Reading an antibody interface on BenC

The binder covers a mostly helical surface of BenC, a Streptomyces protein, together with an adjoining stretch of loop. The patch lies toward the C-terminal end of the sequence shown and mixes acidic, basic and nonpolar side chains.

Target sequence: MSTLSVEKLLEIMRATQGESADTSGLTEDVLDKPFTDLNVDSLAVLEVVTQIQDEFKLRIPDSAMEGMETPRQVLDYVNERLEEAA

The binder is an antibody Fv with a heavy domain, VH, and a light domain, VL.

Starting design: VH: EVQLVESGGGLVQPGRSLRLSCTASGFTKKPRTMSWVRQAPGKGLEWVAEIWITSSIVHTEYAESVKGRFTISRDDSKSIVYLQMNSLRTEDTALYYCTRDKLSVVPRNGHIVEFMVVWGKGTTVTVSS VL: DIQMTQSPSSVSASVGDRVTITCRASQSVSIYLNWYQQKPGKAPKLLIYAASNLESGVPSRFSGSGSGTDFTLTISSLQPEDFASYFCQQMGVYPYTFGGGTKVEME

Every structure and every change in binding described here is computed by a model, and none is measured. Numbering runs sequentially along each chain and follows no antibody scheme. Each variant makes one swap in the template, meaning the best design so far.

Problem 1. If we introduce VL Y32M, in CDR-L1, should we expect the binder to improve?

Solution. No, expect a decline. VL Y32 rests against target R59, whereas methionine finds no lasting partner. A flat aromatic ring probably supports the arginine better than a flexible chain can, and the template keeps its tyrosine.

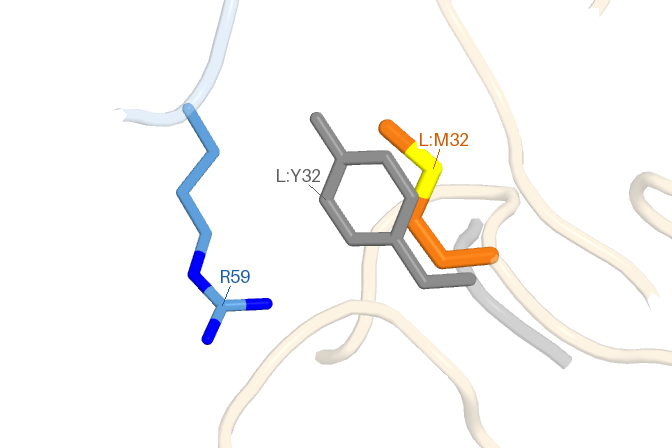
VL Y32M beside target R59, with the old side chain in gray, the new one in orange and target residues in blue. The close-ups each come from a single predicted structure, whose polar contacts are dashed; some don't hold up in repeat predictions, and the text doesn't count them.

Problem 2. Does the VH T33I variant, altered in CDR-H1, bind more tightly than the template?

Solution. No; predicted binding is far weaker. VH T33 hydrogen-bonds to target R81. Isoleucine removes the hydroxyl and adds nonpolar bulk near a charged group, and either could be the trouble. The variant cannot be placed reliably on the target, so its contacts are unknown.

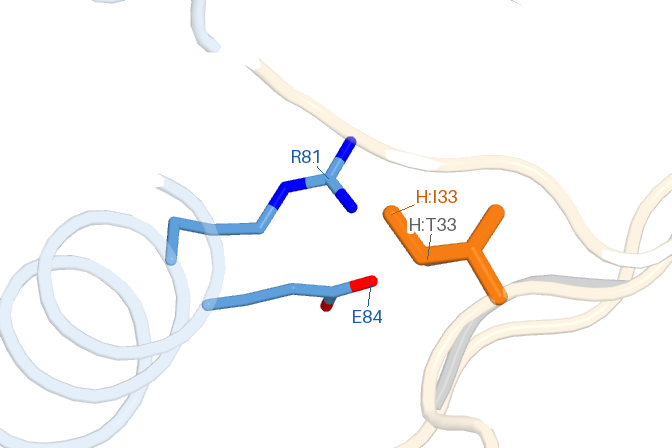
VH T33I laid onto the template's pose, with target R81 and E84.

Problem 3. Does VH L103D, in CDR-H3, leave binding intact?

Solution. No, it is predicted to impair binding severely. VH L103 lies against target R81, E84 and A85, and with aspartate no dependable bound arrangement emerges. Leucine likely covers the hydrocarbon parts of these residues, while aspartate would bring a shorter, negative side chain close to target E84.

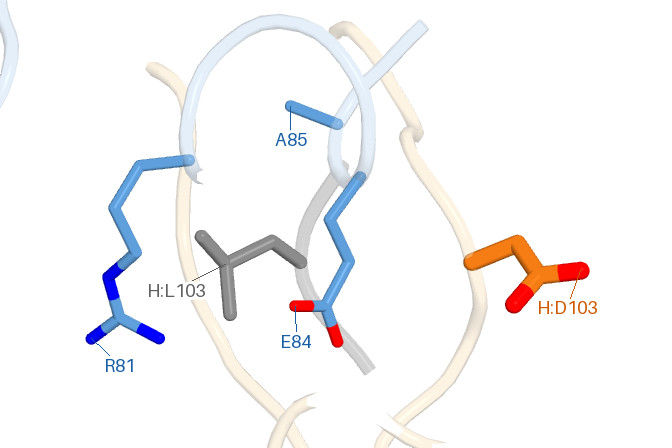
VH L103D overlaid on the template's pose, near target R81, E84 and A85.

Problem 4. If we introduce VH T54K, in CDR-H2, should we expect an improvement?

Solution. No, expect a steep decline. VH T54 sits against target Y77 and E80, and the lysine variant's position on the target is uncertain. Lysine might seem a natural partner for that glutamate, but there may be too little room for it so close to the helix.

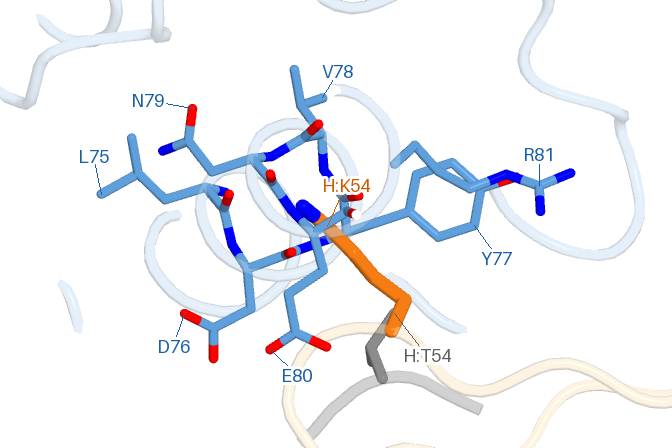
VH T54K laid onto the template's pose, with target residues including Y77, E80 and R81.

Problem 5. Does the VH L103I variant bind the target more tightly than the template?

Solution. No; modelled binding is weaker. Isoleucine touches target R81, E84 and A85 just as leucine does, so the contacts alone do not explain the loss. Branching nearer the backbone may give a poorer fit.

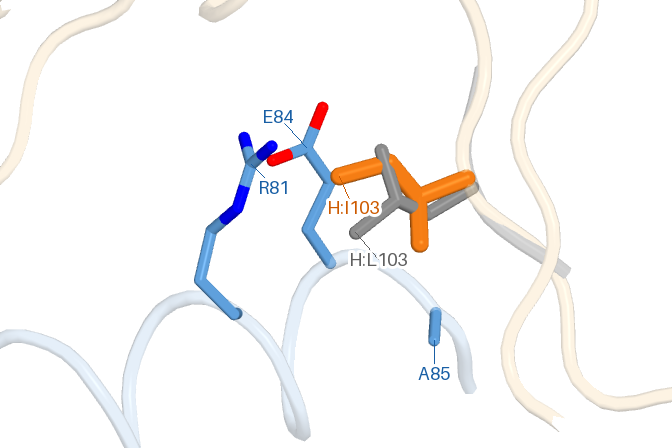
VH L103I with target R81, E84 and A85.

Problem 6. Does VH L103A leave binding intact?

Solution. No, computed binding falls sharply. Alanine yields no trustworthy complex, and its methyl group is probably too short to span target R81, E84 and A85. Taken together, the three swaps here suggest that leucine's size, shape and nonpolar character all matter.

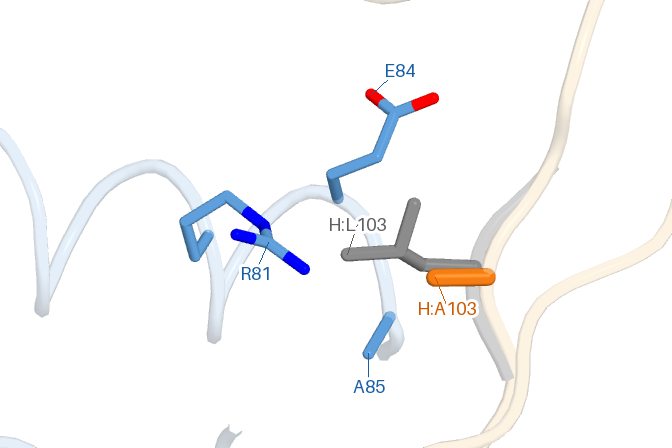
VH L103A with target R81, E84 and A85.

Problem 7. Should we expect VH S55Y, in CDR-H2, to improve the binder?

Solution. No, expect a large decline. VH S55 hydrogen-bonds to target E80 through both its backbone and its side chain. With tyrosine, the model cannot settle how the proteins meet. The ring carries its hydroxyl much farther out, which plausibly spoils this close pairing.

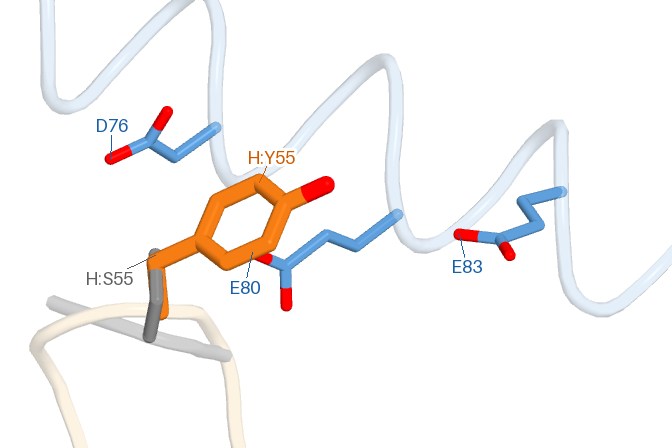
VH S55Y overlaid on the template's pose, near target D76, E80 and E83.

Problem 8. Does the VH S55E variant bind more tightly than the template?

Solution. No; binding is predicted to be much weaker. The swap removes the hydroxyl that bonds to target E80 and leaves no reliable complex to inspect. Glutamate is longer than serine and is probably also repelled by target D76 and E80. The template is still the starting design.

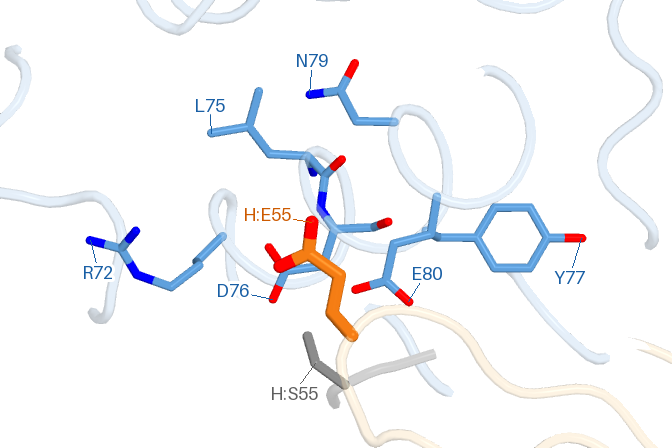
VH S55E laid onto the template's pose, with target residues including D76, Y77 and E80.

Problem 9. Does VH T54A leave binding intact?

Solution. Yes, and it greatly improves predicted binding. Threonine touches target Y77 and E80, while alanine touches only Y77. Around it, VH W52 trades its packing against target Y77 for a hydrogen bond and now meets target P61. VH R32 gains a hydrogen bond to the backbone of target E80, and VH S56 loses one to target D76.

The smaller side chain may let the neighboring residues settle more comfortably against the helix, even though it touches less itself. This variant becomes the template.

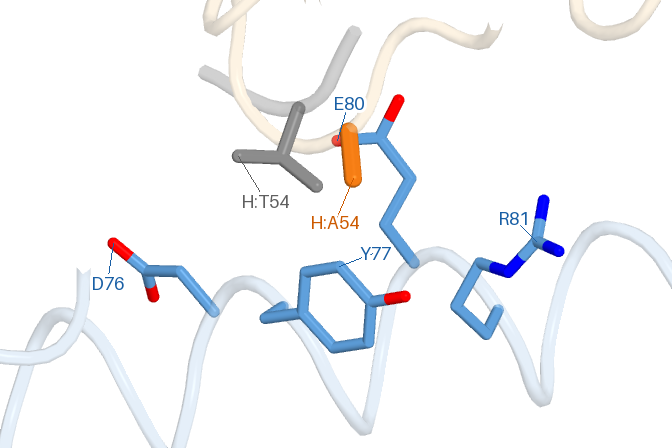
VH T54A with target D76, Y77, E80 and R81.

Problem 10. If we now introduce VH A54M, should we expect the binder to improve?

Solution. No, expect a decline. Methionine reaches target E80 as well as Y77, but its neighbors lose ground. The hydrogen bonds from VH W52 to target Y77 and from VH S55 to the backbone of target D76 disappear, and VH H59 parts from target A64. The extra bulk seems to displace the loop, and alanine stays.

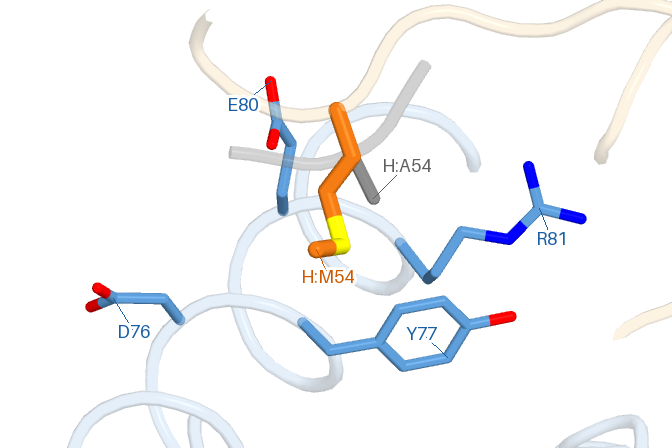
VH A54M with target D76, Y77, E80 and R81.

Problem 11. Does the VH W52E variant, altered in CDR-H2, bind more tightly than the template?

Solution. Yes, it is predicted to bind more tightly. Tryptophan lies against target P61 and R81 and hydrogen-bonds to target Y77. Glutamate gives up the proline, both packs against and hydrogen-bonds to Y77, and forms a salt bridge with R81. That charge pairing is the likeliest source of the gain.

Nearby, VH A54 now touches target E80, and VH T33 loses its hydrogen bond to target R81. VH R32 shifts a salt bridge from target E80 to E84 and comes close to the like charge of target R81. This variant becomes the template, carrying both VH W52E and VH T54A.

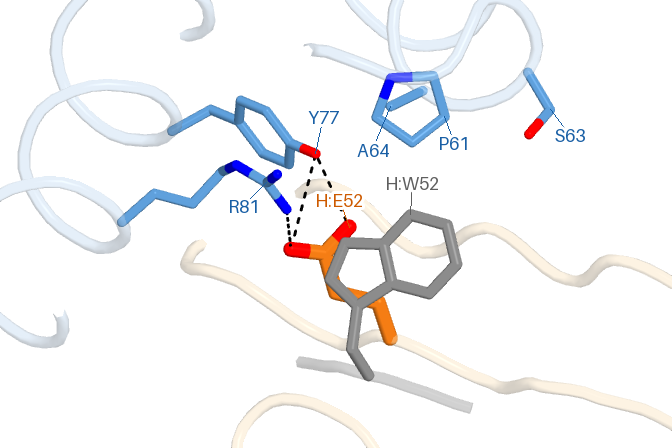
VH W52E with target residues including P61, Y77 and R81.

Problem 12. Does VH V117D, in CDR-H3, leave binding intact?

Solution. Yes, computed binding is essentially untouched. Neither valine nor aspartate makes a persistent contact with the target, which probably explains why so different a side chain matters so little. The template keeps valine.

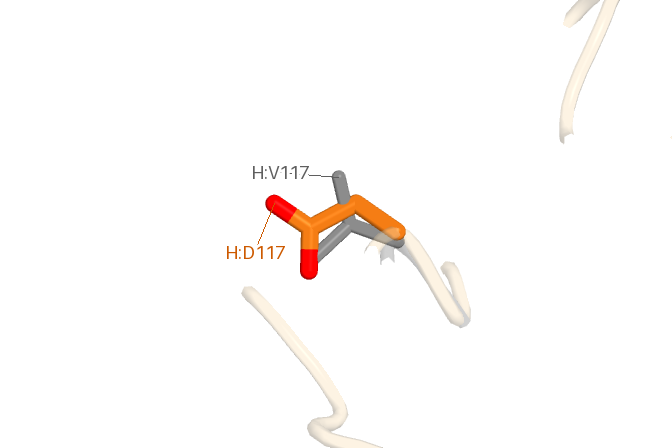
VH V117D, with no target residue close enough to be drawn.

Problem 13. If we introduce VH S55K, should we expect a better binder?

Solution. No, expect a decline. Lysine keeps the hydrogen bond from its own backbone to target E80, lies against target D76 and E80, and forms a salt bridge with D76. However, serine's other hydrogen bonds, to E80 and to the backbone of D76, are gone. Elsewhere, VH R32 regains its salt bridge with target E80, and VH I57 exchanges target A64 for Q73.

The new salt bridges apparently do not make up for the loss. As with tyrosine and glutamate, the likely lesson is that this site suits a small side chain with a hydroxyl. Serine stays.

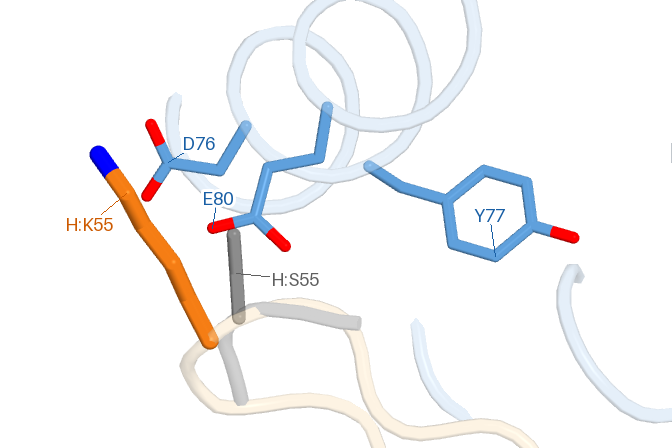
VH S55K with target D76, Y77 and E80.

Problem 14. Does the VH A54H variant bind more tightly than the template?

Solution. No; modelled binding is weaker. Histidine retains alanine's contacts with target Y77 and E80, reaches R81 and hydrogen-bonds to E84. Meanwhile, VH R32 moves its salt bridge from target E84 to E80 and draws away from R81, and VH S56 loses a hydrogen bond to target Q73. Crowding probably outweighs the added contacts, consistent with the other larger residues tried here. The template keeps alanine.

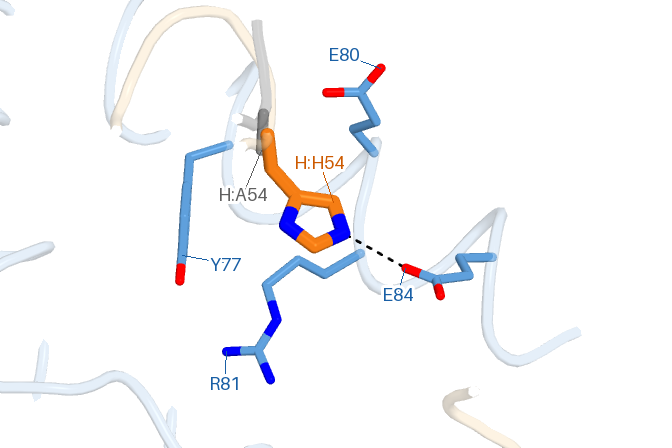
VH A54H with target Y77, E80, R81 and E84.

Problem 15. Does VH E52M leave binding intact?

Solution. No, it is expected to impair binding. Methionine still lies against target Y77 and R81 but makes neither the hydrogen bond nor the salt bridge. VH A54 gains contact with target R81, VH R32 again switches from target E84 to E80, and VH S56 loses its bond to target Q73. Since methionine is similar in size to glutamate, the result suggests that the carboxylate is what counts. Glutamate stays.

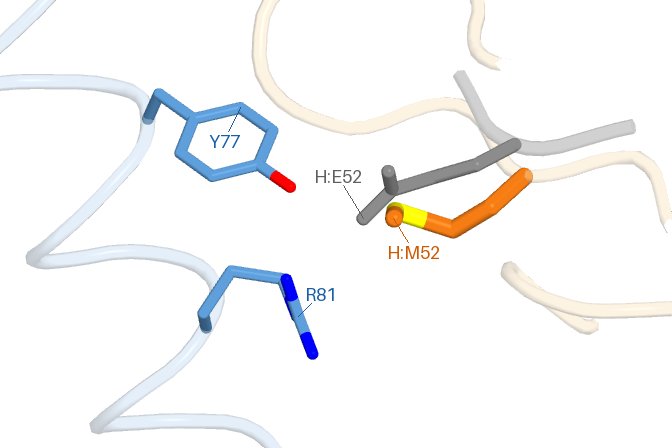
VH E52M with target Y77 and R81.

The best design in the series is the starting Fv with VH W52E and VH T54A, and its predicted binding is far better than that of the start.

Final design: VH: EVQLVESGGGLVQPGRSLRLSCTASGFTKKPRTMSWVRQAPGKGLEWVAEIEIASSIVHTEYAESVKGRFTISRDDSKSIVYLQMNSLRTEDTALYYCTRDKLSVVPRNGHIVEFMVVWGKGTTVTVSS VL: DIQMTQSPSSVSASVGDRVTITCRASQSVSIYLNWYQQKPGKAPKLLIYAASNLESGVPSRFSGSGSGTDFTLTISSLQPEDFASYFCQQMGVYPYTFGGGTKVEME

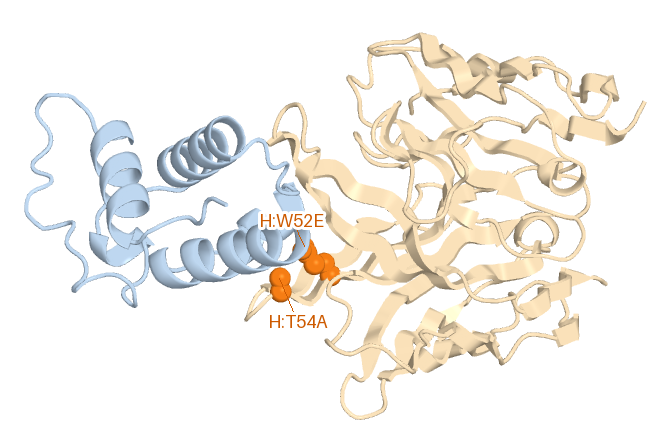
The whole final complex, with the target in pale blue, the binder in pale orange and the side chains changed by VH W52E and VH T54A as orange spheres.

What does BenC want from a binder? The predictions favor a CDR-H2 that fits closely against the helix bearing target D76, Y77, E80 and R81. At VH 52 they favor glutamate, which pairs with target R81 and hydrogen-bonds to Y77. At VH 54 they favor alanine, the smallest residue tried, and at VH 55 serine, which hydrogen-bonds to target E80 and the backbone of D76.

Beyond that loop, they favor leucine at VH 103 over target R81, E84 and A85, and tyrosine at VL 32 against target R59. Threonine is preferred to isoleucine at VH 33, though that comparison comes only from the starting design. The confidently modelled final interface also includes VH I57 and H59 near target A64, VH I112 along target K57 and L58, and VL Y94 on target P61, but no variant tests these positions.

The predictions argue against bulk at VH 54 and 55, even when it adds a hydrogen bond or a salt bridge. They also argue against shortening, rebranching or charging VH 103, and against losing the carboxylate at VH 52 or the ring at VL 32. On this surface, they favor a side chain that fits its place over one that simply reaches more of the target.